# Side-chain replacements in a nanobody against an Aeromonas protein

Target, an Aeromonas zonular occludens toxin domain-containing protein (possibly a single domain): MITLITGTPGSGKTLRCVEMLADLRNSDDPKTRSRLIFSNIIDLAPEIGAVAEFDPLRWMDLPEGSLIVVDEFQDFWPSRPSGSKRPESVAALNTHRHRGIDFVLLTQHPGLVDQDIRALVGRHLHAYRPRAQEHSVWYEWSYCETACQPKLKPIPEKKSSTKIFLLCINPQ

Starting nanobody: EVQLVESGGGLVQAGGSLRLSCAASGSTVKDLVVGWYRQAPGKQRVVVASINVVDEPKYSNSVKGRFTISRDNAKNTVYLQMNSLKPEDTAVYYCWLMTENPRNYWGQGTQVTVSS

Predicted complex (target, then binder):
């Protein structure tokens, strides 16, 4: 699974990520609870039991079953010109499910990142904080939604895969 | 206090074998995540192998098929059997343990040198 978390500055992207990691560590399944986590979010690594010493561009060298968290991931996998050669780290992503490796990738906007990675996103969480409020509105898609907004149009026979929920963000 | 003490490092020729040991005190190795990291000169410390809480071993691609991680709960000890050693395996090897809290603990390291 490749999970993308996007949002404006101060929207609570990192807090949402930490909440997801804490839920993992509190799982009733011992295998899930003890999962190896590699994260470049240094301030949070000791509290989650994550390992900060890794190279995101060498993720394919990490053990099978690892969870890989990359904040500011456009710094490692920026948008590329159409038809350009794929880096090894991007080309290898087609095998990540087979290796049992999952990703949580954080950036401000999907447009900042590699197009082949956007195509592989299986879950997209986007945060919006209206008018400097103390809470954020969250959207969720089962794909990378580059508009970062729910689409409003006359309804076909099926509901959108967009989910909306409220999360109170405390930036402290 | 959790302490991890590695032993069994040394100099070996390419194609040879070594067995590393890690004696733990202040924590069990049973039912925890334990593993081995290595740091080659001038490089970042990287994971080599681990055992999860249900005794499933996991390996980095660079050592898969050559290295075997195990633990002996009665001796509170973690092992790394290293076979078919290559010069690129030259590094300081660190024992590692993650507790239920969760917190990561590291040993002082043992040098492994593989000559060509």

The site combines the target's helical Arg25, Pro30, Lys31 and Ser34 with Leu36, Phe38 and stretches around Gly49–Phe54 and Met60–Glu64. The nanobody meets it with all three CDRs and its framework. Numbering is sequential along each chain. All structures and binding effects are model predictions, and experiments could show otherwise.

## 1. Lys58Tyr + Tyr59Trp + Pro102Arg

Predicted binding is weaker with these replacements. In the starting design, CDR2 residues 58 and 59 only graze target Pro63 and Glu64, while CDR3 Pro102 rests against target Arg25, Ile48 and Gly49. Arginine there might repel Arg25, but the variant cannot be placed reliably and no edit is isolated.

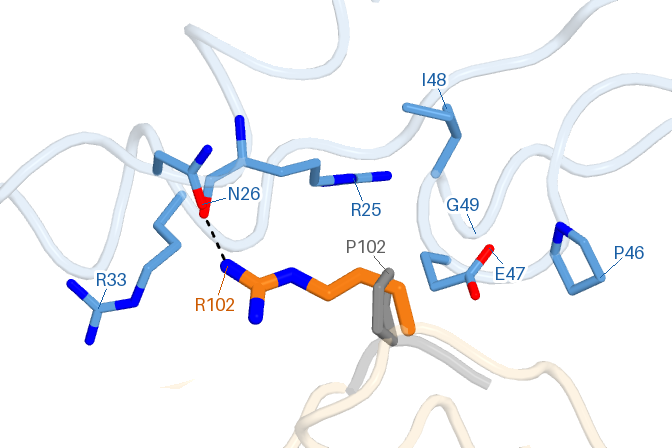
Pro102Arg near target Arg25, Ile48 and Gly49, with the old side chain gray, the new one orange and target residues blue. Dashes in these pictures mark polar contacts in a single prediction; the text goes by what most predictions agree on, which may be fewer bonds.

## 2. Ser50Ala + Asn52Asp + Pro102Glu

This combination ranks lower than the start. In CDR2, Ser50 lies at the edge of target Leu36, and Asn52 near target Lys31 and Ser34. The new acids could in principle pair with Lys31 and Arg25, but no dependable binding arrangement emerges.

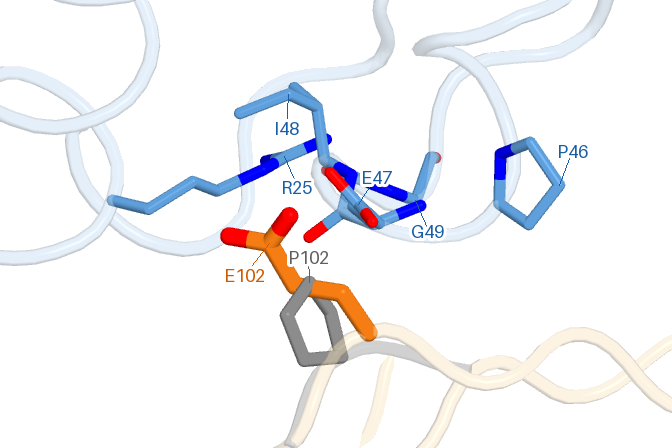
Pro102Glu overlaid on the earlier pose, near target Arg25, Ile48 and Gly49.

## 3. Val33Ile + Val54His + Met98Thr

The modelled interaction gets weaker. CDR1 Val33 originally contacts target Ser34, CDR2 Val54 brushes target Lys31, and CDR3 Met98 spans target Arg25, Ser34 and Gly49. Threonine may lack methionine's reach, though the new contacts are uncertain.

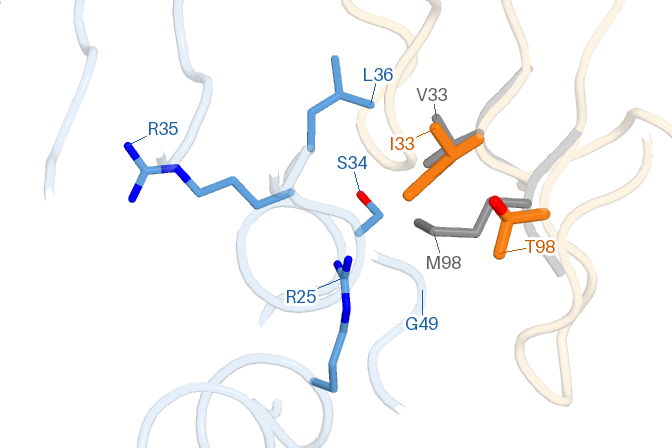
Val33Ile and Met98Thr overlaid on the earlier pose, near target Arg25, Ser34 and Gly49.

## 4. Glu56Pro + Tyr59Gly + Pro102Val

The predicted effect is negative, and the binding position becomes unclear. Proline removes the charge behind CDR2 Glu56's salt bridge to target Lys31, while glycine and valine may loosen the backbone at 59 and 102. Any of these could contribute.

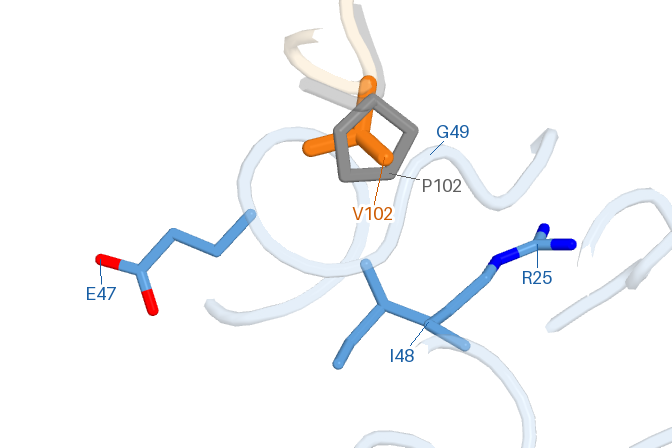
Pro102Val overlaid on the earlier pose, near target Arg25, Ile48 and Gly49.

## 5. Asn104Thr

Asn104Thr alone ranks lower. CDR3 Asn104 hydrogen-bonds to the backbone of target Gly49 and Ala50. The shorter, branched threonine may not reach this loop, although its placement is unresolved.

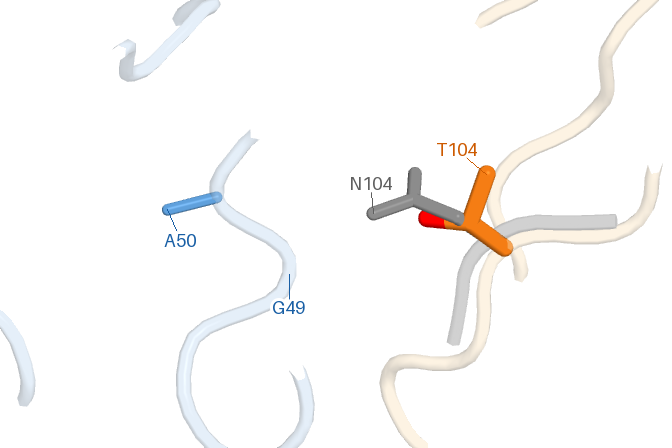
Asn104Thr overlaid on the earlier pose, beside target Gly49 and Ala50.

## 6. Ser50Gly + Tyr59Gln + Asn104Tyr

Predicted binding is weaker than for the start, with no trustworthy geometry. Two peripheral CDR2 residues change, and a bulky ring displaces the amide at 104. Disrupted bonding to the target's Gly49–Ala50 backbone is one possible cause.

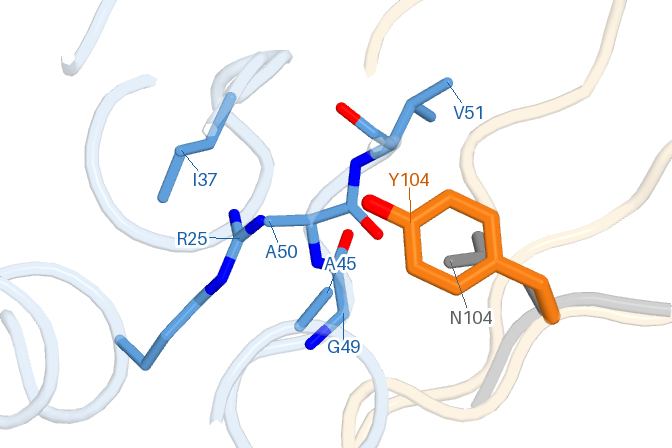
Asn104Tyr overlaid on the earlier pose, near target Gly49, Ala50 and Val51.

## 7. Val33Thr

With Val33Thr, the modelled interaction gets weaker. Threonine keeps valine's shape but swaps a methyl for a hydroxyl. The contact with target Ser34 may suit a nonpolar group, though the variant's position is too uncertain to confirm this.

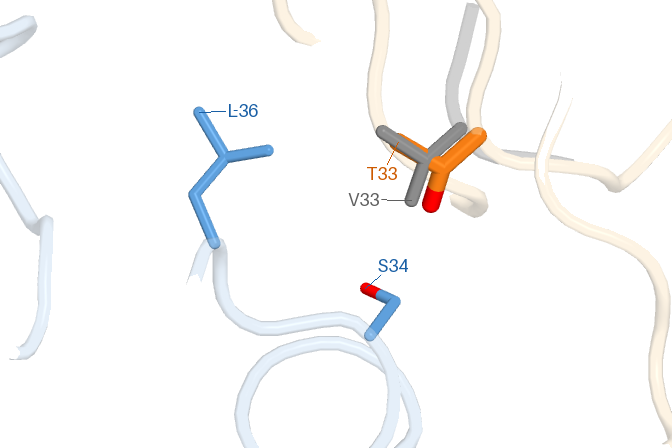
Val33Thr beside target Ser34 and Leu36.

## 8. Glu56Ser

Glu56Ser has a negative predicted effect. Glutamate both lies against target Lys31 and pairs with its charge, whereas serine is short and neutral. No reliable complex results, but losing the salt bridge is a plausible explanation.

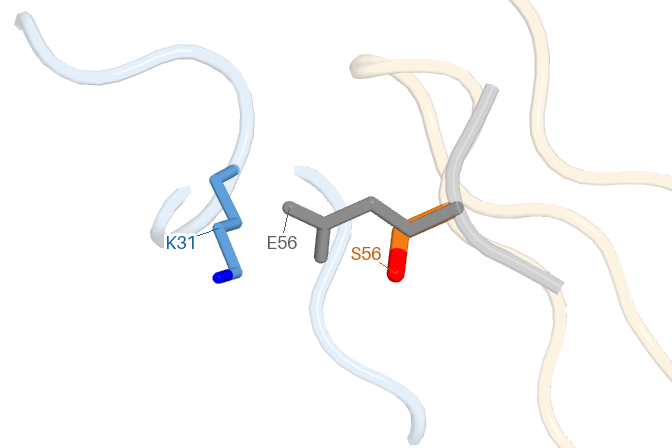
Glu56Ser overlaid on the earlier pose, beside target Lys31.

## 9. Met98Glu

This replacement ranks lower and leaves the docking uncertain. Methionine offers a flexible, nonpolar surface to target Arg25, Ser34 and Gly49. Partly burying a carboxylate there may cost more than attraction to Arg25 repays.

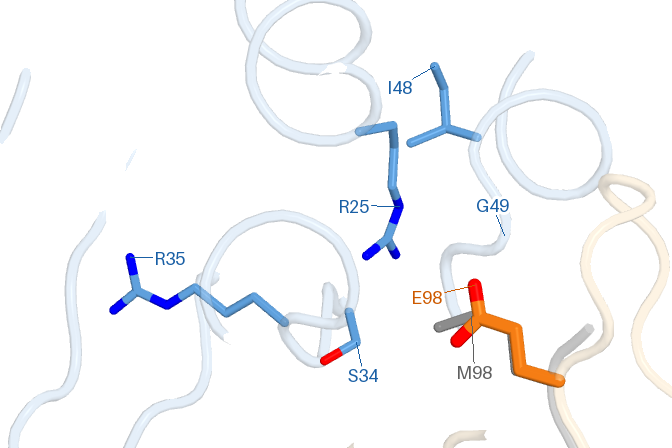
Met98Glu overlaid on the earlier pose, near target Arg25, Ser34 and Gly49.

## 10. Lys58Tyr

Predicted binding is weaker with Lys58Tyr on its own. Lysine makes only marginal contact with target Pro63 and Glu64, and tyrosine cannot be placed with confidence, so the contacts do not explain the loss.

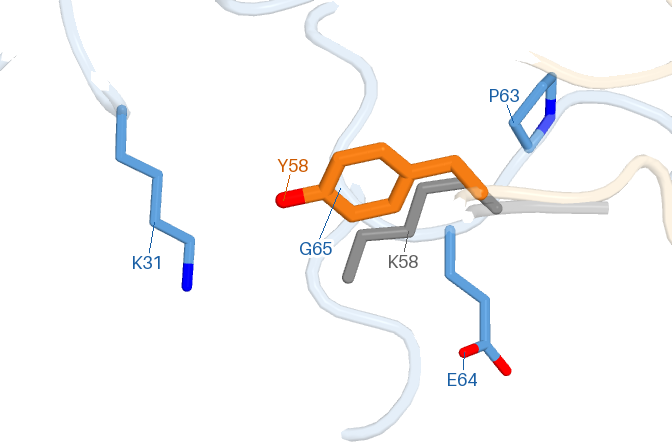
Lys58Tyr near target Pro63 and Glu64.

## 11. Ser50Arg + Lys58Arg + Tyr59Gln

The predicted effect is negative, so the start remains the best design so far. All three original side chains sit at the fringe, near target Leu36, Pro63 and Glu64. The arginines might crowd it, but no firm arrangement is available to judge.

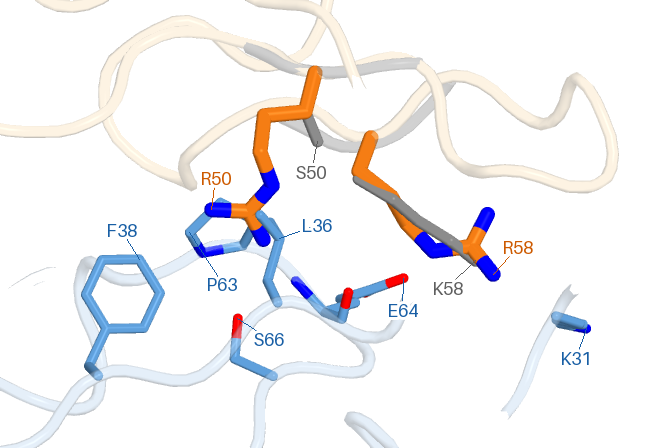
Ser50Arg and Lys58Arg overlaid on the earlier pose, near target Leu36, Pro63 and Glu64.

## 12. Pro102Tyr

Predicted binding is much stronger, and Pro102Tyr is carried forward. Proline contacts target Arg25, Ile48 and Gly49; tyrosine instead lies against Arg25 and Arg33 and hydrogen-bonds to the Arg25 backbone. Aromatic rings pair well with arginine side chains, which probably helps, as may the new bond. Elsewhere, binder Gln44 gains a hydrogen bond to the target's Asp55 backbone, and binder Arg103 meets target Pro46.

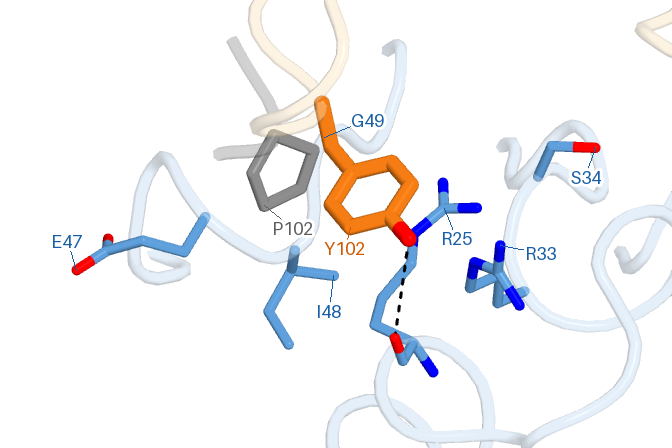
Pro102Tyr among target Arg25, Arg33, Ile48 and Gly49.

## 13. Val54Tyr

Against the Tyr102 design, Val54Tyr makes the modelled interaction much weaker. Valine now contacts target Lys31, and tyrosine adds Pro30, but the bond from binder Gln44 to target Asp55 disappears. The larger ring may shift the whole nanobody, trading a local gain for a poorer fit elsewhere.

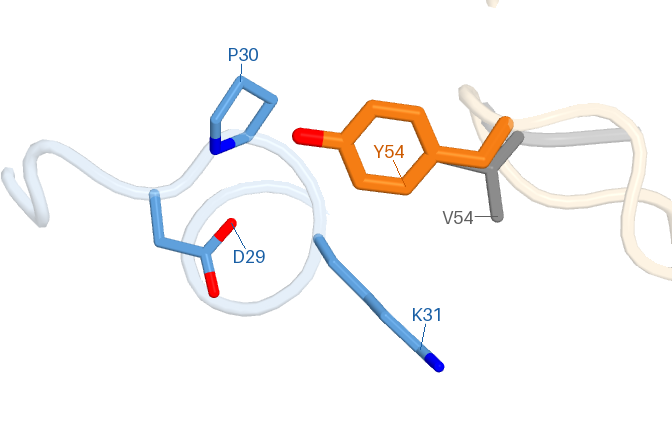
Val54Tyr beside target Pro30 and Lys31.

## 14. Ser50Glu + Tyr102Phe + Arg103Gln

This variant ranks lower than the best design so far. Phe102 keeps the contacts with target Arg25 and Arg33 but loses the backbone hydrogen bond. Glu50 brings a charge against the target's nonpolar Leu36 and Pro63, and Gln103 bonds to the Pro46 backbone where arginine made a packing contact. The missing hydroxyl may matter, but the three effects cannot be separated.

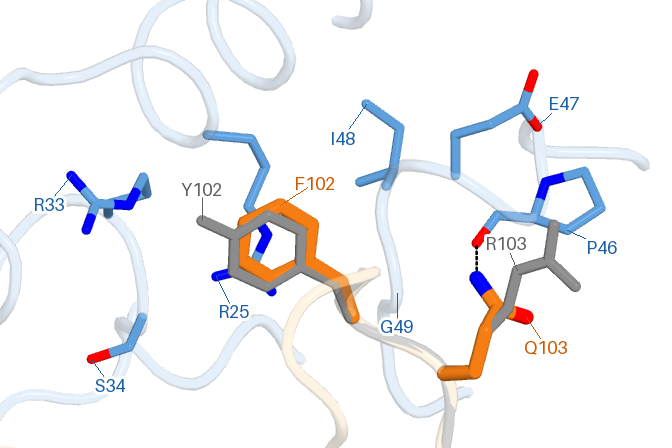
Tyr102Phe and Arg103Gln near target Arg25, Arg33 and Pro46.

## 15. Tyr102Glu

The predicted effect is strongly negative, and the complex is no longer well defined. Glutamate complements the charge of target Arg25 and Arg33 but lacks tyrosine's broad ring. Shape and packing therefore seem to matter more here than opposite charge.

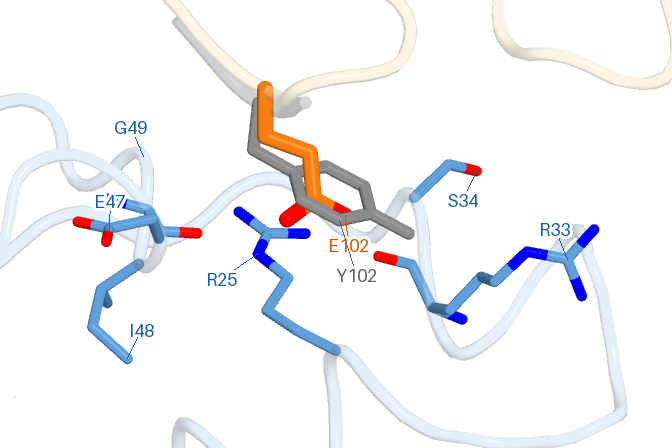
Tyr102Glu overlaid on the earlier pose, near target Arg25 and Arg33.

## 16. Val53Ile + Lys58Ala + Asn104Gln

Predicted binding is stronger than for the Tyr102 design, and all three replacements are kept. CDR2 Ile53 retains valine's contacts with target Pro30 and Ser34, and Ala58 remains peripheral. Gln104 keeps an amide, moving the hydrogen bond from the target's Gly49 backbone to that of Ala50.

Binder Tyr102 adds a bond to the target's Arg33 backbone, and Glu56 gains packing against Lys31. Binder Met98 exchanges target Ser34 for Gly49. The interface appears to settle differently, and no single edit can take the credit.

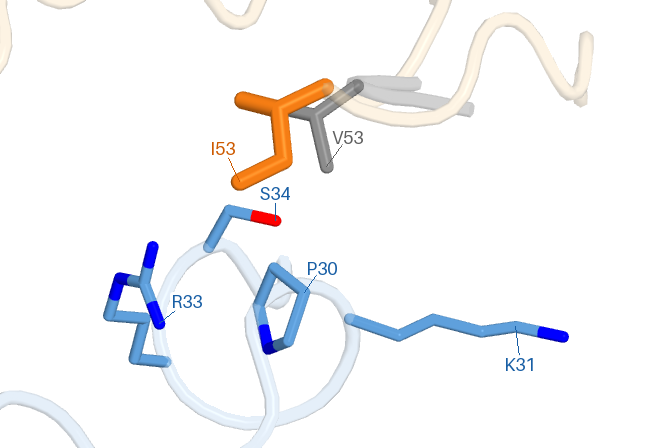
Val53Ile beside target Pro30 and Ser34.

## The best design and what the target favors

The best design carries Val53Ile + Lys58Ala + Pro102Tyr + Asn104Gln. It ranks far higher than the start, and its predicted interface is moderately confident.

Final sequence: EVQLVESGGGLVQAGGSLRLSCAASGSTVKDLVVGWYRQAPGKQRVVVASINIVDEPAYSNSVKGRFTISRDNAKNTVYLQMNSLKPEDTAVYYCWLMTENYRQYWGQGTQVTVSS

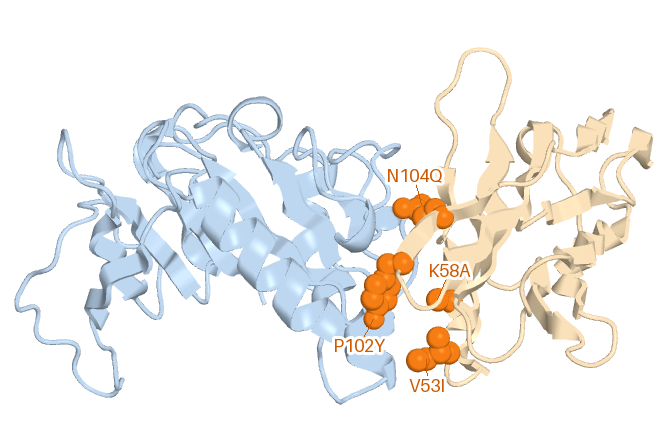
The final complex, with the target pale blue, the binder pale orange and side chains that differ from the start as orange spheres.

The predictions most clearly favor tyrosine at binder position 102, where it finally lies against target Arg25 and Glu47 and bonds to the Arg25 and Arg33 backbones. They also favor an amide at 104 for the Gly49–Ala50 loop, glutamate at 56 for Lys31, and nonpolar Val33 and Met98. Aliphatic residues at 53 and 54 suit the helix around Pro30.

Several positions carry the modelled interface without having been varied. Binder Arg45 and Lys64 form salt bridges with target Glu53 and Glu64, while Gln44 and Asn61 bond to the target backbone. Binder Tyr37, Val47 and Trp96 cover target Val51, Phe38 and Leu36, respectively. Arg103, replaced only in combination, pairs with target Glu47 in the final design.

The predictions disfavor glutamate at 98 or 102 despite nearby target arginines, tyrosine at 54 or 58, threonine at 33 or 104, and serine at 56.